# Editing a minibinder against a DUF2958 domain-containing protein

The target is a DUF2958 domain-containing protein from Bacillota.

Target sequence: MKLITKELEKLFEKYPIGSQDGLAGKAKVIAKFFNPTGVGTWIITEGNKLENGDYEMFGYCHLGDDEMAELGYVMLSELENLKLPFGLKVERDLYMPKDCDLIQAMKTTGITPPSYMLEDYEKEQNNDNMDYDY

Starting binder: MSRLEIIRSFIEEFFRLRREQERGRPDIPRSQRKSDERMFLKILAALLRGDDSQFILIALGQFLRKLERRARR

Modelled complex:
Amino acid sequence: MKLITKELEKLFEKYPIGSQDGLAGKAKVIAKFFNPTGVGTWIITEGNKLENGDYEMFGYCHLGDDEMAELGYVMLSELENLKLPFGLKVERDLYMPKDCDLIQAMKTTGITPPSYMLEDYEKEQNNDNMDYDY
Amino acid sequence: MSRLEIIRSFIEEFFRLRREQERGRPDIPRSQRKSDERMFLKILAALLRGDDSQFILIALGQFLRKLERRARR
């Protein structure tokens, strides 16, 4: 399957690297990539197209170990070049909810969000409630 | 590139980037520097165990690119 579609190219243009600084768990998810044969999930919130046609993407990268999972920069070519059993390739999740934030995407993926991200997320929710009218 | 060459390169790059960050971004808190050190040690431990799978190499790249971007600011 193609990892980058015309629709995703437009999302990268809207959400380049740096565009969601400060949002943490509230950052909008633009794509989720996964290994269909085992460990490997990349929940992407930002990305830049490079001059060579590759993409540098920023997101939450979970490679099967919660303690090694972190926000980081993964290259599209790194995902495309993964050699998986039976000629399988990394896939793009086709069933992600529209307008999903990073915390929501983690929960629907079965990834426990790290404590530091939940702490900021809860603080943002409390501020929004205070602004909201109560 | 051999596993030992990968390990040497990873160590060299981590400390180079840490020095660049300290020079260019002294405002980064100690807790962030400790977190980076923990991640470095986890990836290094995986390499030393002989776990040189494609996924450990992707984790290494993701981590070093994060440090590189932080150091440039």

All structures and binding outcomes described here were computed by a model, and none was measured.

## The target's Tyr73 strand and Glu67 helix

The first mutant combined I43Y and R65I. Binder Ile43, in helix 2, grazed target Met68. Binder Arg65, in helix 3, lay against target Tyr73 and Met75, hydrogen-bonded to the Tyr73 backbone and formed a salt bridge with Glu78. Predicted affinity fell sharply, and the complex could not be modelled reliably. Isoleucine can make neither of the arginine's polar bonds, a plausible cause, though the added tyrosine may have contributed.

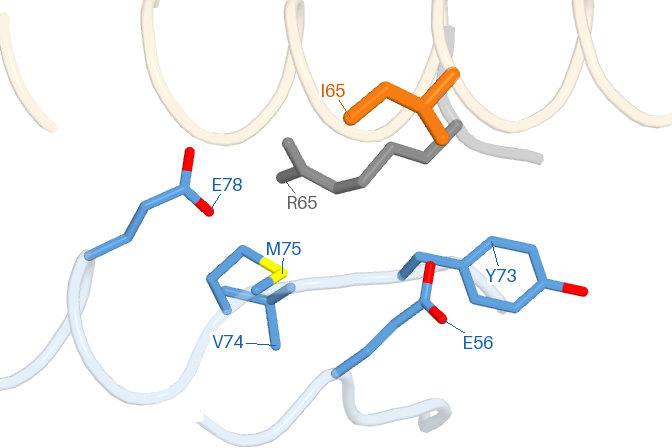
R65I beside target Tyr73, Met75 and Glu78, with the old side chain gray, the new one orange and target residues blue. These views use one predicted model apiece and draw its polar contacts as dashes; only those that persist from model to model count as bonds in the text.

Q62M changed a helix 3 glutamine that hydrogen-bonded to target Trp42 and touched Cys61, Tyr73 and Val74. It was predicted to boost binding greatly and became the best design so far. Methionine gave up the hydrogen bond, kept the other contacts and added target Gly72. A flexible, nonpolar chain probably suits this largely hydrophobic site better than an amide, which is costly to strip of water.

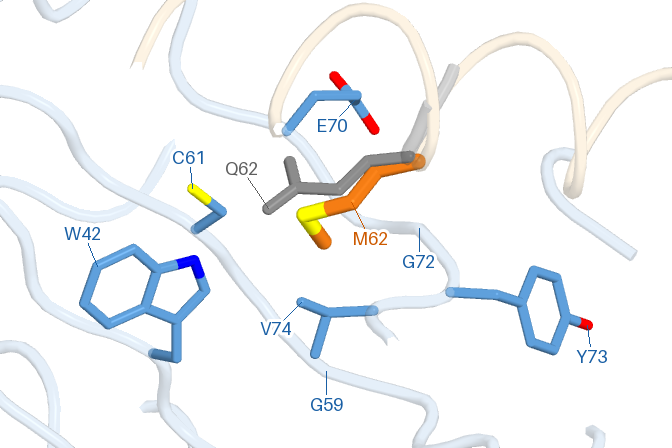
Q62M among target Trp42, Cys61, Gly72, Tyr73 and Val74.

K42E and I43L came together in helix 2, where binder Lys42 touched target Glu67 and bonded to its backbone, and Ile43 skimmed Met68. The pair was predicted to impair binding and was dropped. Both new residues contacted target Met68, and binder Arg38 gained a salt bridge to Glu67. However, binder Glu42 lost the backbone bond and placed a negative charge near that same glutamate, so repulsion may explain the decline.

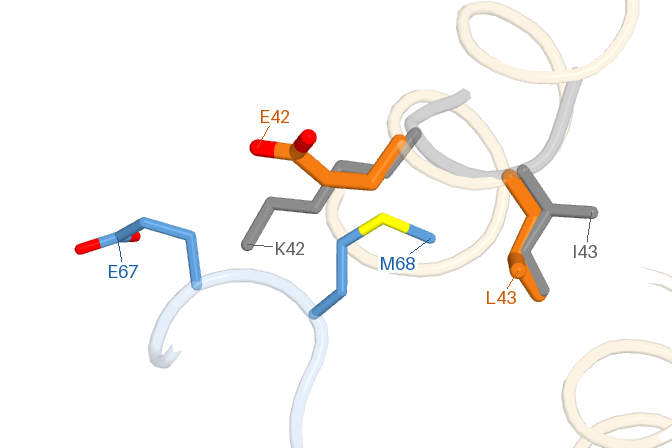
K42E and I43L beside target Glu67 and Met68.

## Helix 1 and the patch around target Leu63 and Met68

I6V shortened a helix 1 residue that had no lasting contact with the target. Predicted affinity held about level, and the edit was not kept. Valine also stayed clear of the target, which likely explains the indifference.

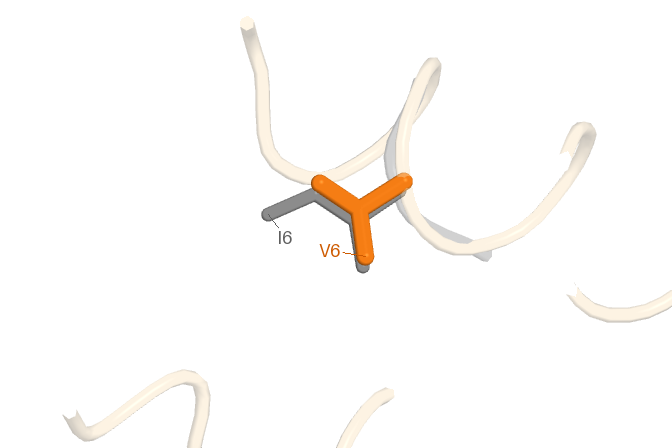
I6V, with no target residue near enough to be drawn.

The next mutant paired S35A, at a helix 2 position without persistent target contact, with A59L, where a helix 3 alanine only brushed target Leu63. Predicted affinity rose, making this the best design so far, with Q62M retained. Binder Ala35 remained off the interface, while Leu59 settled against target Leu63. Binder Ile58 and Met62 also reached target Trp42, and Met62 formed a backbone-to-backbone hydrogen bond with Tyr73. Fuller hydrophobic contact from the leucine is a likely explanation, but neither edit was tested alone.

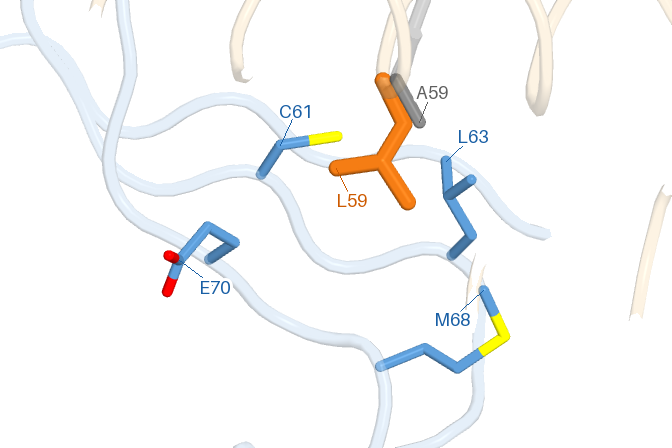
A59L near target Cys61, Leu63, Met68 and Glu70.

A46V enlarged a helix 2 alanine that made no regular contact with the target. It was predicted to be tolerated, with no clear gain, and was left out. Binder Val46 reached target Met68 and Lys66 touched Leu71, while Lys42 lost some contact with Glu67. These small changes may have offset one another.

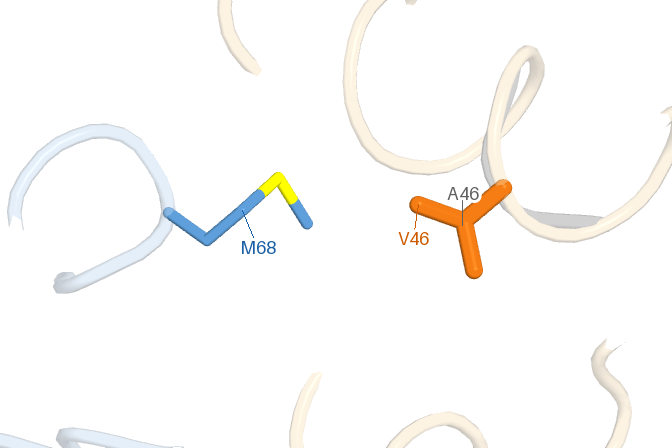
A46V beside target Met68.

## The middle and far end of helix 3

R69N and R73I replaced two binder arginines. Arg69 rested on target Ile17 and Tyr73 and formed a salt bridge with Glu56; Arg73, in the terminal loop, paired with target Asp21. This mutant was predicted to diminish binding and was set aside. Binder Asn69 kept only the Tyr73 contact, and Ile73 made no stable contact. Binder Ile58 also left target Trp42, and Met62 lost its backbone bond. Removing positive charges from an acidic surface probably hurt, though this mutant could not separate the two edits.

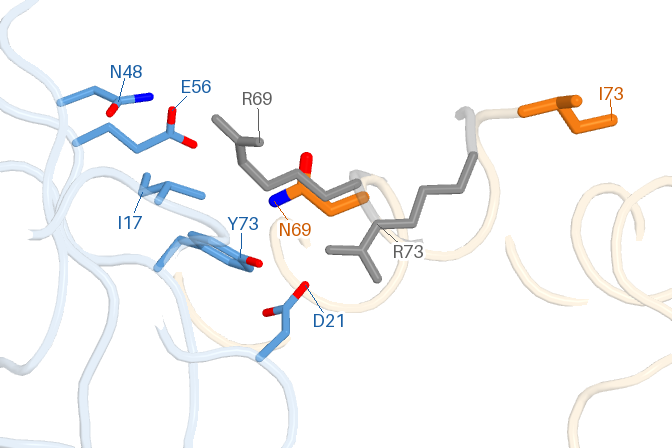
R69N and R73I near target Ile17, Asp21, Glu56 and Tyr73.

L59F and M62Y put aromatic rings in place of binder Leu59, which touched target Leu63, and Met62, which nestled between target Trp42 and the Gly72–Val74 strand. A large drop in predicted affinity followed. Binder Phe59 extended to target Cys61 and Met68, and Tyr62 hydrogen-bonded to the backbone of target Gly59, Cys61, Glu70 and Gly72. Yet binder Ile58 and Tyr62 did not touch Trp42, and helix 2 lost contacts with target Glu67 and Glu70. The rings may have displaced the binder enough to outweigh their new interactions.

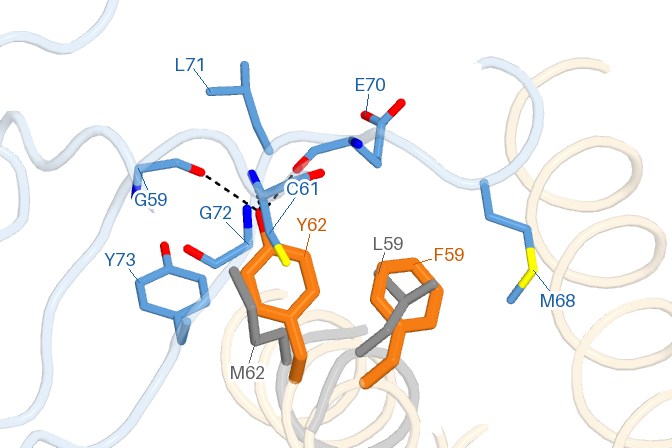
M62Y and L59F among target Gly59, Cys61, Met68, Glu70 and Gly72.

M62Q returned the original glutamine to the site where methionine contacted target Trp42, Cys61 and Gly72–Val74. The reversal was predicted to be severely damaging. Binder Gln62 bonded to the backbone of target Glu70 but lacked the Trp42 and Val74 contacts and the backbone bond to Tyr73. Methionine had now outperformed glutamine in two backgrounds, supporting the inference that nonpolar contact matters more here than a side-chain hydrogen bond.

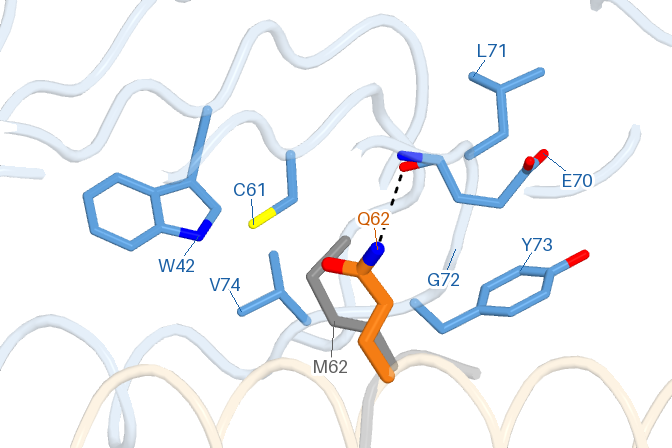
M62Q among target Trp42, Cys61, Glu70, Tyr73 and Val74.

## The target's Leu82 loop and Met68 patch

Q54M was tried with F63L, both in helix 3. Binder Gln54 lay along target Leu82 and Lys83 and hydrogen-bonded to the Lys83 backbone; Phe63 made only glancing contact with target Glu70. Together they were predicted to impair binding strongly. Binder Met54 touched only Leu82, and Leu63 had no sustained target contact. Binder Ile58 and Met62 lost target Trp42, and the Met62 backbone bond disappeared. Releasing the Lys83 bond may have loosened the helix, with the smaller residue at 63 possibly adding to the effect.

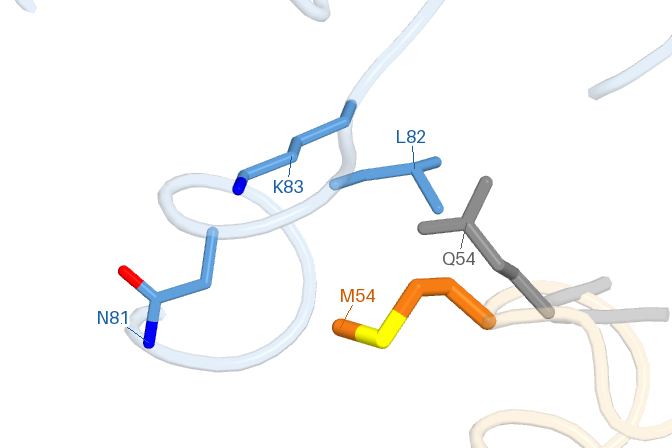
Q54M beside target Asn81, Leu82 and Lys83.

Another mutant combined M39L with Q54D. Binder Met39, in helix 2, leaned on target Met68 and Glu70, while Gln54 held the Lys83 backbone. Predicted affinity fell steeply. Binder Leu39 preserved the methionine's contacts, but Asp54 hardly reached Leu82 and lost Lys83. Binder Lys42 lost its backbone bond to target Glu67, and new hydrophobic contacts with target Met68 and Leu84 did not compensate. Aspartate is the likelier culprit, being shorter and unable to donate a hydrogen bond, though it was not isolated.

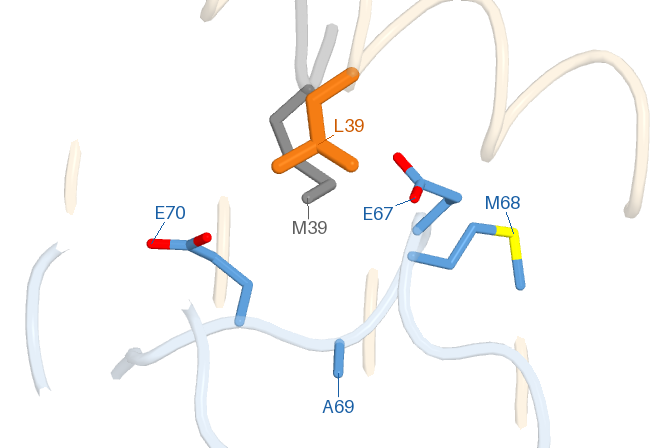
M39L near target Glu67, Met68 and Glu70.

M39A and R65M altered the binder methionine touching target Met68 and Glu70 and the arginine bonded to target Tyr73 and Glu78. The combination was predicted to be highly damaging, and no dependable binding arrangement emerged. Alanine offers little surface, and methionine lacks arginine's charge and hydrogen-bond donors. Both mutants without Arg65 ended this way, suggesting that it matters, although each carried a second edit.

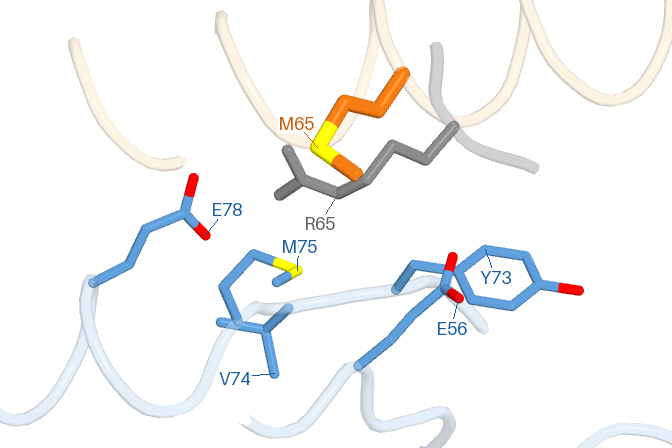
R65M near target Tyr73, Met75 and Glu78.

## Along helix 3 and its neighbors

R73Q changed only the binder's terminal arginine, the partner of target Asp21. Predicted affinity was essentially unchanged, and the arginine stayed. Glutamine made no lasting target contact, suggesting that this salt bridge at a probably mobile chain end contributed little.

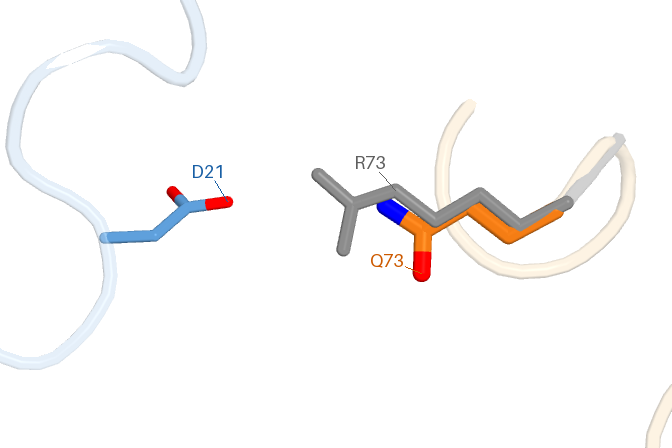
R73Q near target Asp21.

Q54Y and R69L altered opposite ends of helix 3, where the glutamine held the target's Leu82–Lys83 loop and the arginine met target Ile17, Glu56 and Tyr73. They were predicted to diminish binding greatly. The binder could not be placed with any certainty, so no new contacts could be read. Disturbing polar anchors at both ends may have been too much for the interface.

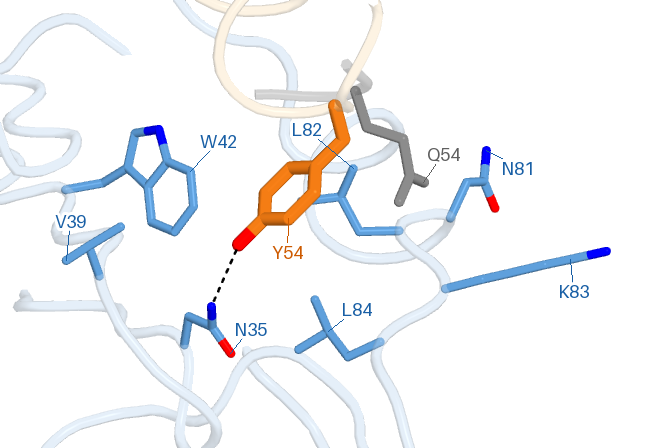
Q54Y near target Trp42, Leu82, Lys83 and Leu84.

R73N offered a shorter amide in place of the binder arginine paired with target Asp21. The edit was predicted to be tolerated without benefit and was not adopted. Asparagine likewise formed no regular contact. Both neutral results pointed to binder position 69 as the likelier source of the earlier R69N and R73I decline, although isoleucine at 73 was never tested alone.

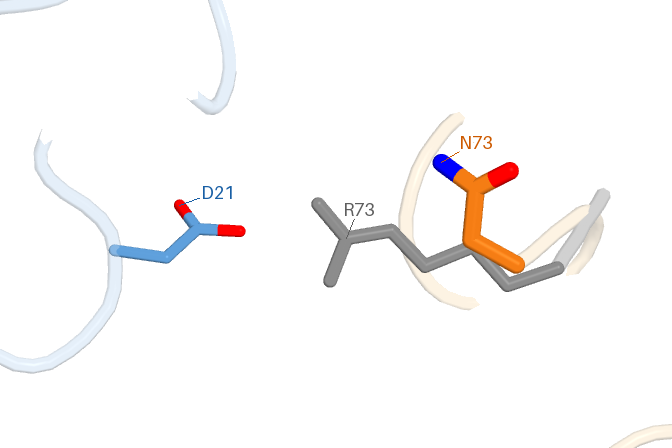
R73N near target Asp21.

K66W replaced a helix 3 lysine that formed a salt bridge with target Glu70, bonded to the Leu71 backbone and ran along Gly72 and Tyr73. Predicted affinity fell by a wide margin. Tryptophan retained only Tyr73. Binder Ile58 and Met62 lost target Trp42, and Leu59 shifted from target Leu63 to Met68. The bulky, uncharged ring probably both removed a polar anchor and disturbed the helix's seating.

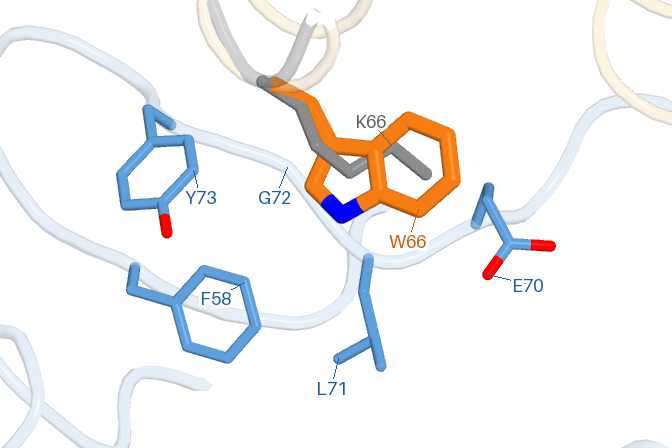
K66W beside target Glu70, Leu71, Gly72 and Tyr73.

I43W and R69H changed the binder isoleucine at the fringe of target Met68 and the arginine spanning target Ile17, Glu56 and Tyr73. This mutant was predicted to impair binding severely. Binder Trp43 contacted target Met68 and Glu70 and bonded to the Met68 backbone, but Met39 lost both of those partners. Binder His69 kept Tyr73 and hydrogen-bonded to Glu56, without the salt bridge or Ile17 contact. Crowding by tryptophan and loss of charge at 69 could each have contributed.

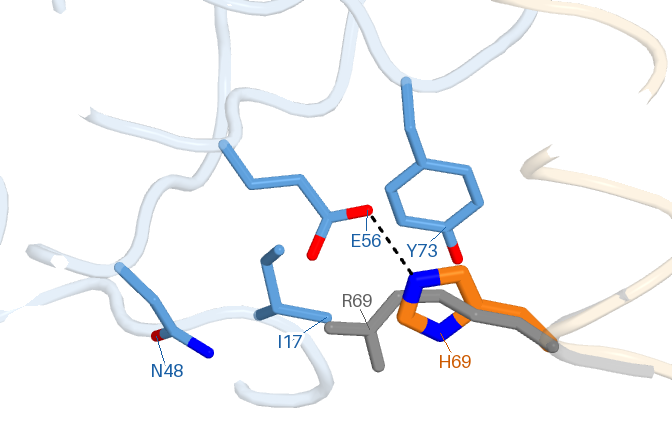
R69H among target Ile17, Glu56 and Tyr73.

Q54M was also tested alone, replacing the binder glutamine that touched target Leu82 and bonded to the Lys83 backbone. Predicted affinity fell, though less than when F63L accompanied it. Methionine kept Leu82 but lost Lys83, and binder Ile58 parted from target Trp42. This supported a role for the glutamine's hydrogen bond and suggested that F63L had done additional harm, which Phe63's faint contact does not explain.

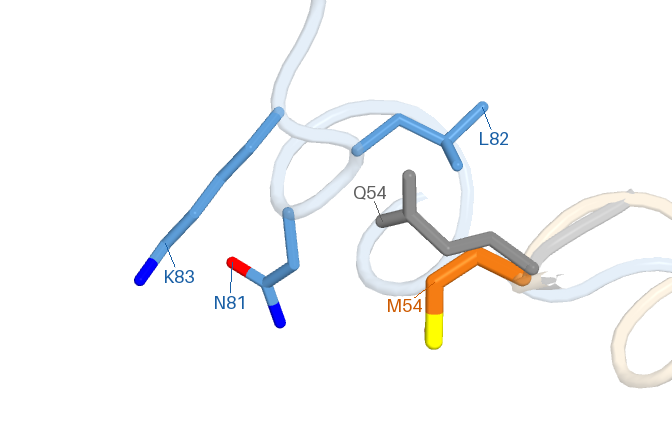
Q54M near target Asn81, Leu82 and Lys83.

## The whole interface

The best design overall carried S35A, A59L and Q62M. It was predicted to bind far better than the starting design, with a confidently modelled interface.

Final binder: MSRLEIIRSFIEEFFRLRREQERGRPDIPRSQRKADERMFLKILAALLRGDDSQFILILLGMFLRKLERRARR

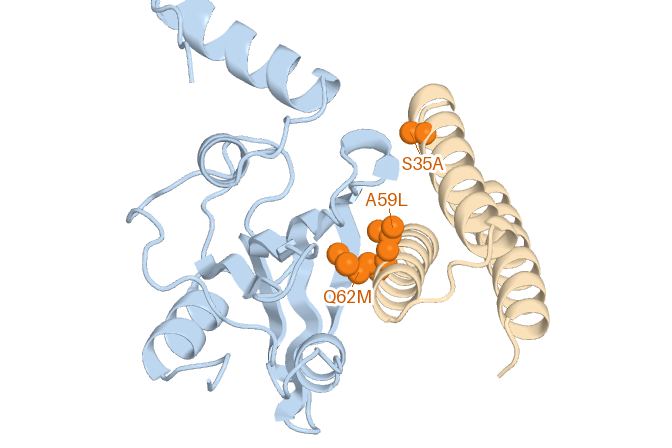
The final complex, with the target pale blue, the binder pale orange and the side chains that differ from the start as orange spheres.

The predictions favor a hydrophobic center on binder helix 3, bordered by polar anchors. The clearest preference is for flexible, nonpolar methionine at 62, against target Trp42, Cys61 and Gly72–Val74. Leucine at 59 appears to suit target Leu63, while binder Phe55 and Ile58 cover target Trp42 and Leu82.

Around that center, the predictions favor glutamine at 54 to bond with the target's Lys83 backbone, and long, positively charged side chains facing its glutamates: binder Lys42 at Glu67, Arg65 at Glu78, Lys66 at Glu70 and Arg69 at Glu56. Of these charged positions, only 66 was tested in isolation. Binder Met39 adds contact with target Met68, while positions 6, 46 and 73 accepted the single edits tried.

The predictions disfavor glutamine at binder position 62, negative charge beside target Glu67, and trading polar anchors for hydrophobic residues. Every mutant that introduced an aromatic ring at 43, 54, 59, 62 or 66 fared much worse, though mostly alongside another edit. New contacts were not enough when established ones were lost.